Researcher: The binder covers a mostly looped surface of a Bacteroidota inositol-1-monophosphatase, bordered by a strand and a helix.

The target is MIDIDKLRSNVEEIARIAGSFLKEQQSALRQSDIELKGTRNFVTHIDTEAERMVVEKLDGLIPDATFLTEEGTVEYADGRYTWIIDPLDGTTNYVHGDTPFSVSIALMKDLRTILGVVYDPVADELFSACSRGDATLNGQPVRTSSQPTLTNGYIGFGIPYSMDEQGEQILRNAAEQYRKCSFRIKGSAAIEICYVACGRSDAYFHSGLSPWDVAAGTFILECAGGRCTDFSGGSDYLFNKELVASNGKIHQEIMEKIINYGRK

The starting nanobody is QVQLQESGGGLVQAGGSLRLSCAASGYTISSELMGWYRQAPGKEREFVAAISVGGITFYADSVKGRFTISRDNAKNTVYLQMNSLKPEDTAVYYCAAIPPTAAVPNYWGQGTQVTVSS

In silico complex, binder last:
Amino acid sequence: MIDIDKLRSNVEEIARIAGSFLKEQQSALRQSDIELKGTRNFVTHIDTEAERMVVEKLDGLIPDATFLTEEGTVEYADGRYTWIIDPLDGTTNYVHGDTPFSVSIALMKDLRTILGVVYDPVADELFSACSRGDATLNGQPVRTSSQPTLTNGYIGFGIPYSMDEQGEQILRNAAEQYRKCSFRIKGSAAIEICYVACGRSDAYFHSGLSPWDVAAGTFILECAGGRCTDFSGGSDYLFNKELVASNGKIHQEIMEKIINYGRK
Amino acid sequence: QVQLQESGGGLVQAGGSLRLSCAASGYTISSELMGWYRQAPGKEREFVAAISVGGITFYADSVKGRFTISRDNAKNTVYLQMNSLKPEDTAVYYCAAIPPTAAVPNYWGQGTQVTVSS
Repeated sequence: MIDIDKLRSNVEEIARIAGSFLKEQQSALRQSDIELKGTRNFVTHIDTEAERMVVEKLDGLIPDATFLTEEGTVEYADGRYTWIIDPLDGTTNYVHGDTPFSVSIALMKDLRTILGVVYDPVADELFSACSRGDATLNGQPVRTSSQPTLTNGYIGFGIPYSMDEQGEQILRNAAEQYRKCSFRIKGSAAIEICYVACGRSDAYFHSGLSPWDVAAGTFILECAGGRCTDFSGGSDYLFNKELVASNGKIHQEIMEKIINYGRK
Repeated sequence: QVQLQESGGGLVQAGGSLRLSCAASGYTISSELMGWYRQAPGKEREFVAAISVGGITFYADSVKGRFTISRDNAKNTVYLQMNSLKPEDTAVYYCAAIPPTAAVPNYWGQGTQVTVSS
């Protein structure tokens, strides 16, 4: 039997250790004479080392658990637990010496996330949850905002690397709303979803993200009273690679005015 | 009101085959992760298989290679083709809609009995 509260505490510590490593390595890179191309190569090594560190520390917490990472093979839902890890979310920010960036760790059983931890080491902000109503930021309870409408909303989003006609329409639709609300691109999906969970933002949308980008943040958000869907309004947002995350109240308006407006 | 209704269970000899169906009403499965669980007497309900909206399939190790999950969105139905059945496969089989977060409960069907005789 798994003590999920104790497991949550262990994962929080692991995220802090990995996050401290990322922060220290970024500071060292900023003081170096390495040109941008060399910086990207070094960041790949840092990402790999952070992943190894997290995997080693998680290994043995749950017998026979598997791991889903960007470079690993996925074996979901075999009656075992699966750790879903993004050891460095916000890689572009990291390469440029910018923030935010984070460590994202989720635990899944039978395709359902049961624990999520996201740590922003520069801001020293640790988001976590292991049950509904139990989302915290640095140990303090958090809930989504009460913003009911797109007007006066504070909305995060991301631009996918590959842009199709639907994606272009979504950007045009968002642009139609710019006089009514504020848009931000912060460059870390895990952190931006957690900003919705703690009420700092009202919604976030993006496509082309993988399970390790969103599993922890979306679980934390749902535990904080938020809502997550894909672009169809369905619940398969981990594998369909489409995400709308919100405070719930604004969700349908985002879907109608931004995601699906002008779609036949 | 959401209802999931399983059918196709029954008694079968070891090595045989069965095909389970799960018809949904009050609910459109085309936008959901759908799956099958099973529960043997005295045991906890366990995952068997799931299929994503995009058609990605997932299987428990104990059934991989023997069971095939599929969906027919036009009929609002999920299927489980069970081949090379073993006595260990004896259980009540449940269809489920599976939200990707434990913060939200699964929706379950009523179940259909599968009994595999040696």

Modeller: All structures and outcomes here come from computed complexes, not measurements. Numbering is sequential along each chain, not by an antibody scheme. We compare each mutant with the reference, the best design so far.

Researcher: What about S31R/F58V/P100Q/V104E? Ser31 grazes target Ser235, Phe58 packs on target Tyr76, Leu111 and Phe239, and the backbones of Pro100 and Val104 hydrogen-bond to target Thr113 and Arg112, respectively.

Modeller: A large predicted loss, with no reliable pose. Shrinking Phe58 may sacrifice hydrophobic packing, but the edits cannot be separated.

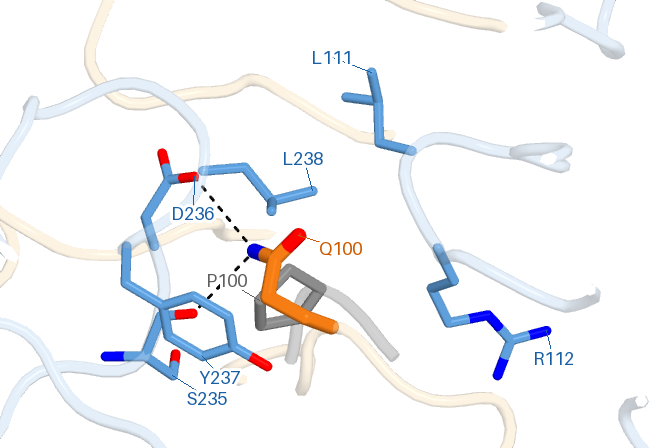
P100Q near target Leu111, Tyr237 and Leu238, with the old side chain gray, the new one orange and target residues blue. The close-ups each come from a single predicted structure, whose polar contacts are dashed; the text counts only contacts that most of the models share.

Researcher: And A50F/F58E/Y59F/P105T? Apart from Phe58, these only brush the target: Ala50 at Leu111, Tyr59 at Tyr76 and Ala77, Pro105 at Arg112.

Modeller: The modelled interaction gets much weaker, and placement is uncertain. A phenyl ring at binder position 50 might crowd target Leu111.

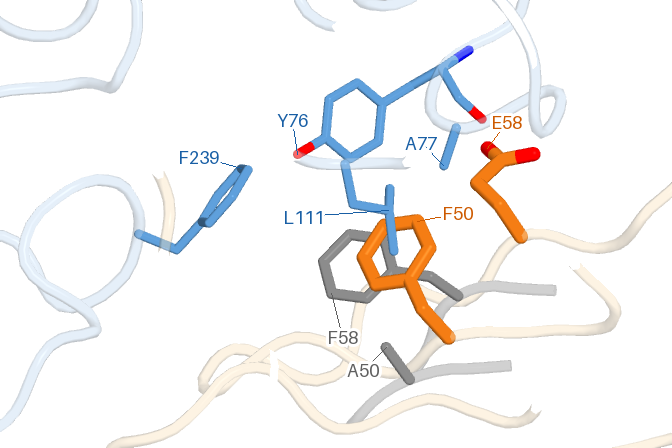
F58E and A50F near target Tyr76, Leu111 and Phe239.

Researcher: In L33N/V53S/A102D, Leu33 packs on target Leu111, Val53 on target Asp236, and Ala102 on target Ile114 while pairing backbones with Thr113.

Modeller: That brings a steep predicted loss and no dependable complex. All three turn polar, which may cost packing.

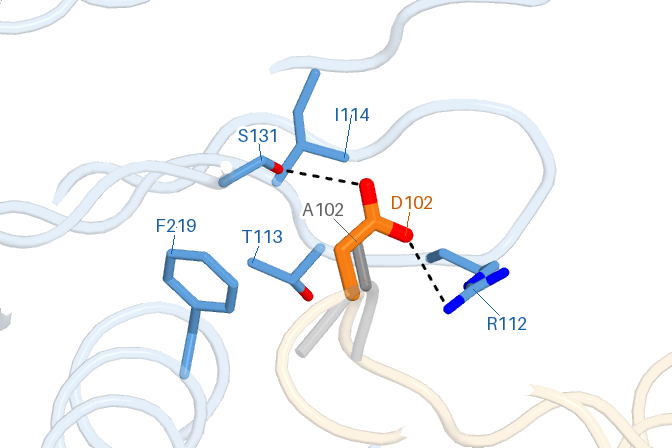
A102D near target Arg112, Thr113 and Ile114.

Researcher: Take S52T/P100Q/A102E. Ser52 skims target Asp236 and Phe239, while Pro100 and Ala102 in CDR3 both pair with the backbone of target Thr113.

Modeller: Predicted binding falls sharply. Without a trustworthy pose, contacts cannot explain why.

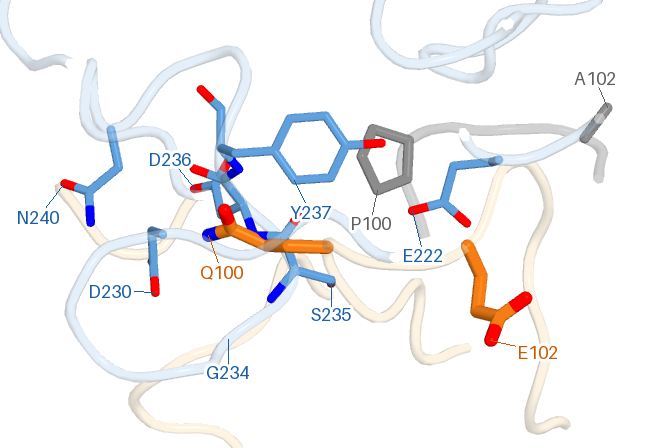
P100Q and A102E, overlaid on the reference pose, with target Glu222, Ser235 and Tyr237.

Researcher: How about E32Y/S52R/P100Q/T101S? Glu32 hydrogen-bonds to target Ser235, Ser52 hardly reaches Asp236, Pro100 packs on target Ser235, Tyr237 and Leu238, and Thr101 rests on target Glu222.

Modeller: A predicted gain, so this becomes the reference. Tyr32 packs on target Ser235, and Arg52 forms a salt bridge with target Asp236. Gln100 hydrogen-bonds to target Thr113 and the Leu111 backbone, and Ser101 to target Glu222. Better polar pairing probably helps. P100Q also appears in two losing mutants, so its companions matter.

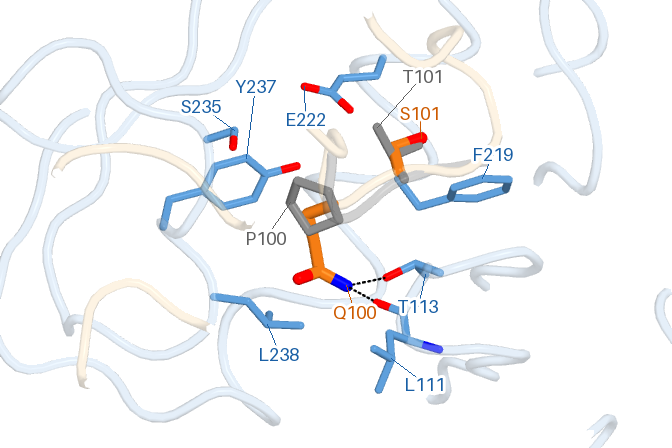
P100Q and T101S with target Leu111, Thr113 and Glu222.

Researcher: Consider Y32P/A50I/P99I/A102Y. Tyr32 leans on target Ser235, Ala102 on target Arg112 and Ile114, and Ala50 and Pro99 make only glancing contact.

Modeller: The modelled interaction weakens greatly, leaving no credible pose. Added bulk, or proline's constraint on CDR1, could be responsible.

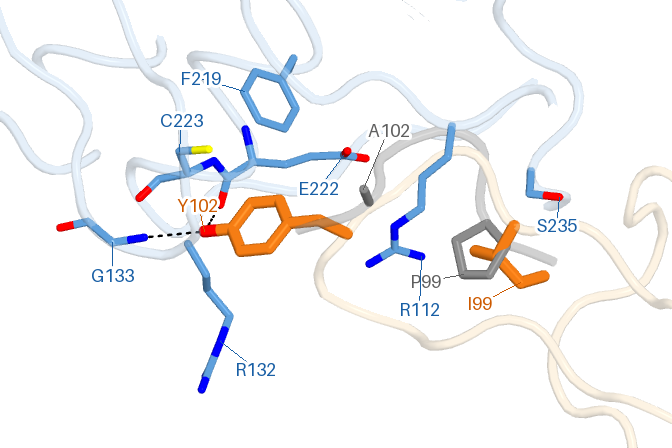
A102Y and P99I near target Arg112, Arg132 and Ser235.

Researcher: P99D/Q100E/S101W/A102N alters the CDR3 stretch that hydrogen-bonds to target Leu111, Thr113 and Glu222. What happens?

Modeller: The predicted loss is large and the pose unresolved. Glutamate cannot donate glutamine's side-chain hydrogen bonds, and tryptophan may not fit serine's space.

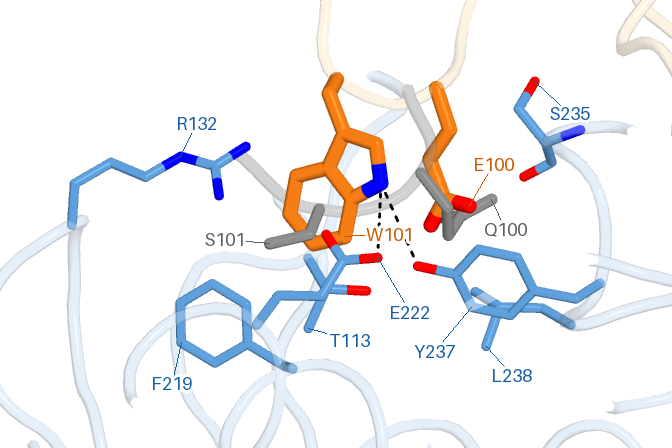
Q100E and S101W near target Thr113, Phe219 and Glu222.

Researcher: What of L33I/I98L/P99G/A102E? Leu33 and Pro99 now just graze target Ser235, while Ile98 and Ala102 pack on target Arg112.

Modeller: The modelled interaction gets stronger, and these edits carry forward. The backbones of Ile33 and Leu98 hydrogen-bond to target Ser235, and that of Gly99 to target Arg112. Glu102 keeps alanine's contacts. Glycine's flexibility may let CDR3 settle, though nothing isolates it.

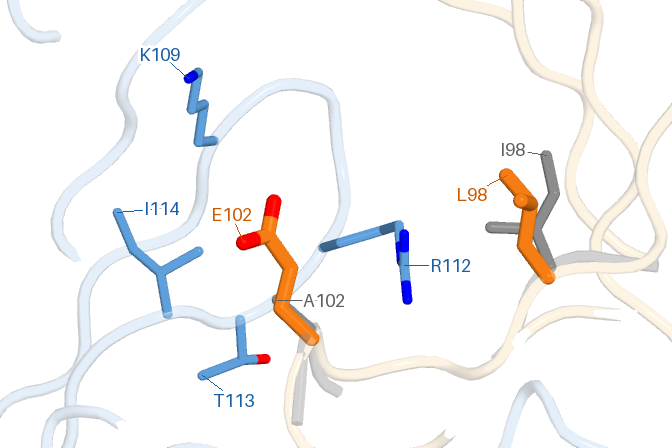
A102E and I98L with target Arg112, Thr113 and Ile114.

Researcher: Then S31Y/I33S/G54S/A103P? Ser31 hydrogen-bonds to target Ser232 and Ser235, Ile33 packs on target Asp236, and Gly54 brushes it. Ala103 sits on the target helix, its backbone hydrogen-bonded to target Arg132.

Modeller: Predicted binding is far weaker, with no settled placement. Proline might distort CDR3, and Ser33 offers less packing surface.

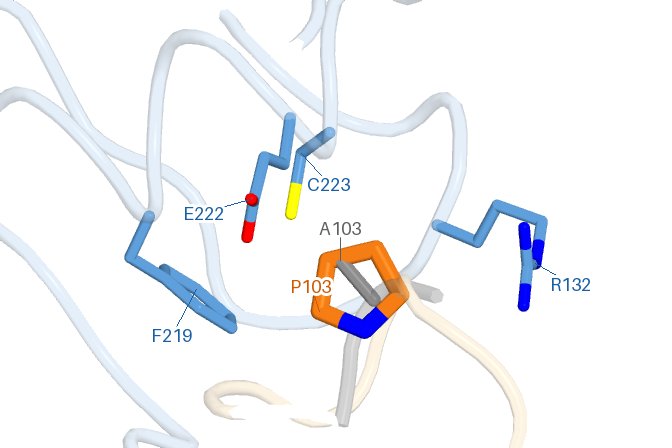
A103P near target Arg132, Phe219, Glu222 and Cys223.

Researcher: And V53R/F58N/V104G? Val53 touches target Asp236, Phe58 now lies across target Asp78 to Arg80, Asp110 and Leu111, and Val104 packs on target Glu222.

Modeller: This gives a predicted gain and a new reference. Arg53 makes a salt bridge with target Asp230 and packs on target Asn240. Asn58 hydrogen-bonds to the target Gly79 backbone, and the Gly104 backbone to target Arg132. A second arginine plausibly suits the acidic target loop.

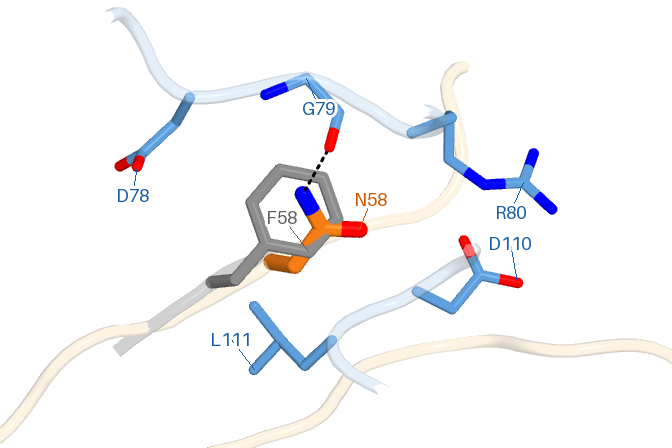
F58N with target Gly79, Asp110 and Leu111.

Researcher: In I56M/N58E/A103L, Ile56 scarcely meets target Leu111, Asn58 has that Gly79 bond, and Ala103 contacts target Arg132, Glu222 and Cys223.

Modeller: The modelled interaction strengthens, so the reference takes these edits. Met56 packs on target Leu111 and Phe239, Glu58 on target Asp110 and Leu111, and Leu103 on target Glu222 and Cys223. Fuller hydrophobic packing may outweigh the lost hydrogen bonds. Glu58, earlier part of a losing mutant, is tolerated here.

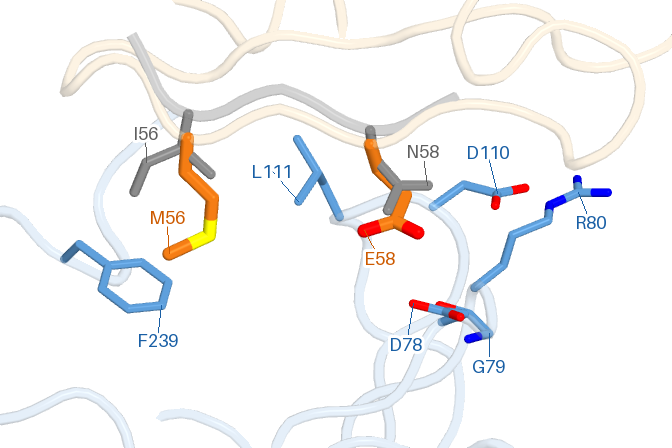
N58E and I56M with target Asp110, Leu111 and Phe239.

Researcher: What about R53H/E58Y/E102Q? Arg53 pairs with target Asp230, Glu58 rests on target Asp110 and Leu111, and Glu102 contacts target Ser131 and the Arg132 backbone.

Modeller: A large predicted loss, and the binder shifts. His53 lacks the salt bridge, Tyr58 reaches target Val74 and Tyr76, and Gln102 hydrogen-bonds to target backbone at Thr113, Ile114 and Cys130. These apparently cannot replace the charge pair and the packing of Ile33 and Met56 on target Leu111, which also disappears.

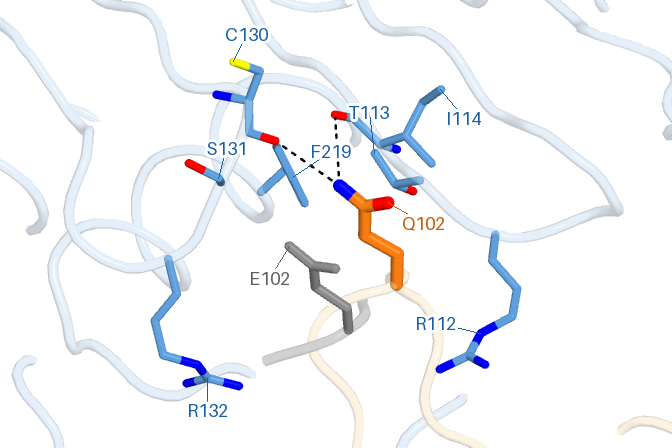
E102Q with target Thr113, Ile114, Cys130 and Arg132.

Researcher: Take R52Y/L103I/P105L. Arg52 engages target Asp236, Leu111 and Phe239, Leu103 lies on the target helix, and Pro105 on target Ser235.

Modeller: Modelled binding drops steeply, without a convincing pose. Tyrosine cannot supply arginine's salt bridge, which may contribute.

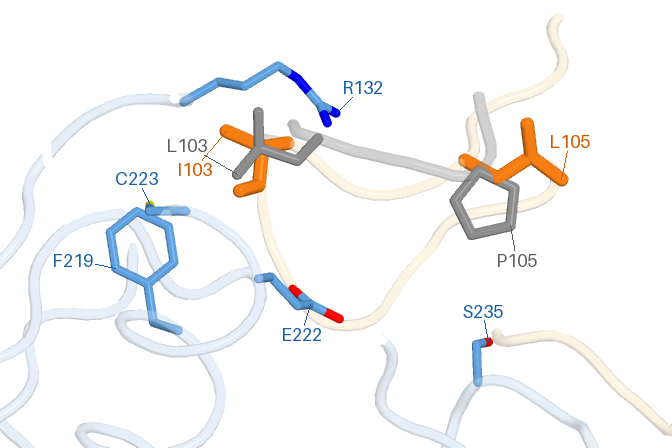
L103I and P105L near target Glu222, Cys223 and Ser235.

Researcher: How does I33V/Y59P/G99Y/N106R fare? Ile33 packs on target Leu111 and Asp236, Tyr59 skims target Arg80, and Gly99 and Asn106 hydrogen-bond to target Arg112.

Modeller: The predicted loss is severe, and no pose is dependable. Arg106 could repel target Arg112, and Tyr99 could crowd it.

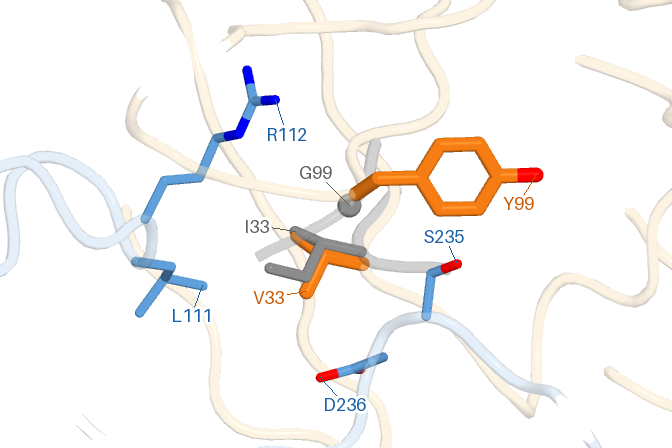
I33V and G99Y, overlaid on the reference pose, with target Leu111, Arg112 and Asp236.

Researcher: And G99E/E102R/P105L, where the old residues meet target Arg112, Arg132 and Ser235, respectively?

Modeller: The modelled interaction becomes much weaker, with placement unclear. One possibility is that Arg102 brings positive charge too near the target's arginines.

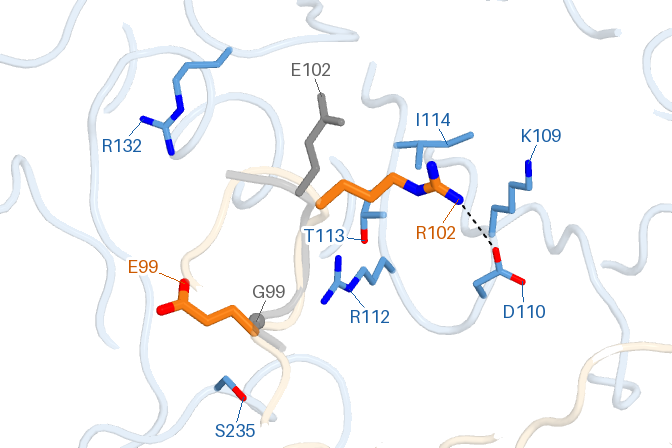
E102R and G99E near target Arg112, Arg132 and Ser235.

Researcher: Consider R52L/M56E/E58Q/G99S. Arg52 pairs with target Asp236, Met56 and Glu58 pack on target Leu111, and the Gly99 backbone hydrogen-bonds to target Arg112.

Modeller: A large predicted loss. Gln58 and Ser99 preserve their predecessors' contacts. Leu52 packs on target Leu111 and Phe239 but loses the salt bridge and hydrogen bond, while Glu56 hardly touches the target. That points to binder positions 52 and 56, without separating them.

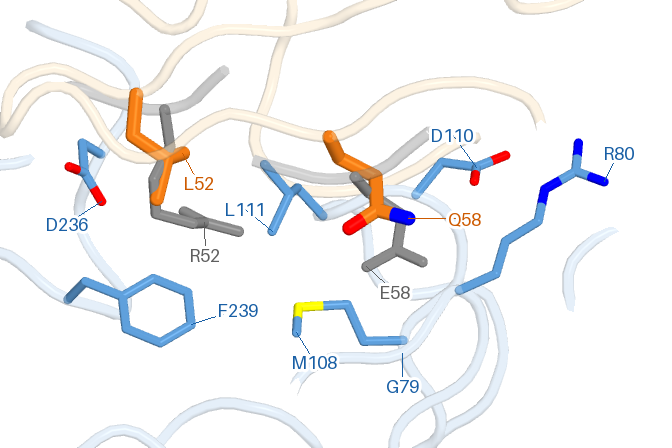
E58Q and R52L with target Asp110, Leu111, Asp236 and Phe239.

Researcher: Which design is best overall?

Modeller: The reference reached with I56M/N58E/A103L, which has a confidently modelled interface and a large predicted gain over the start.

Its sequence is QVQLQESGGGLVQAGGSLRLSCAASGYTISSYIMGWYRQAPGKEREFVAAIRRGGMTEYADSVKGRFTISRDNAKNTVYLQMNSLKPEDTAVYYCAALGQSELGPNYWGQGTQVTVSS

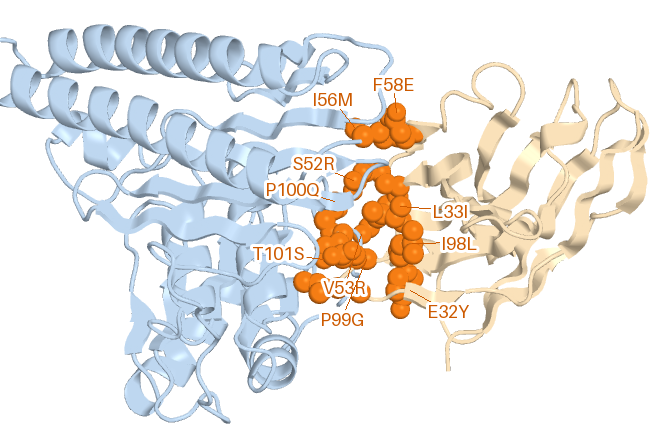
The final complex, with the target pale blue, the binder pale orange and side chains changed from the start as orange spheres.

Researcher: So what does this target want?

Modeller: Edits always come in groups, so individual roles are inferred. The predictions favor arginines at binder positions 52 and 53, facing target Asp236 and Asp230. They favor hydrophobic Ile33 and Met56 against target Leu111, with Met56 also covering target Phe239, and Leu103 against the target helix. In CDR3, they favor a small residue at 99 and hydrogen-bonding Gln100, Ser101 and Asn106, which engage target Thr113, Glu222 and Arg112, respectively. Binder position 58 accepts varied side chains, depending on context.

They argue against removing either arginine, charging binder position 56, adding bulk at 50, 99 or 101, and placing positive charge at 102 or 106 near the target's arginines.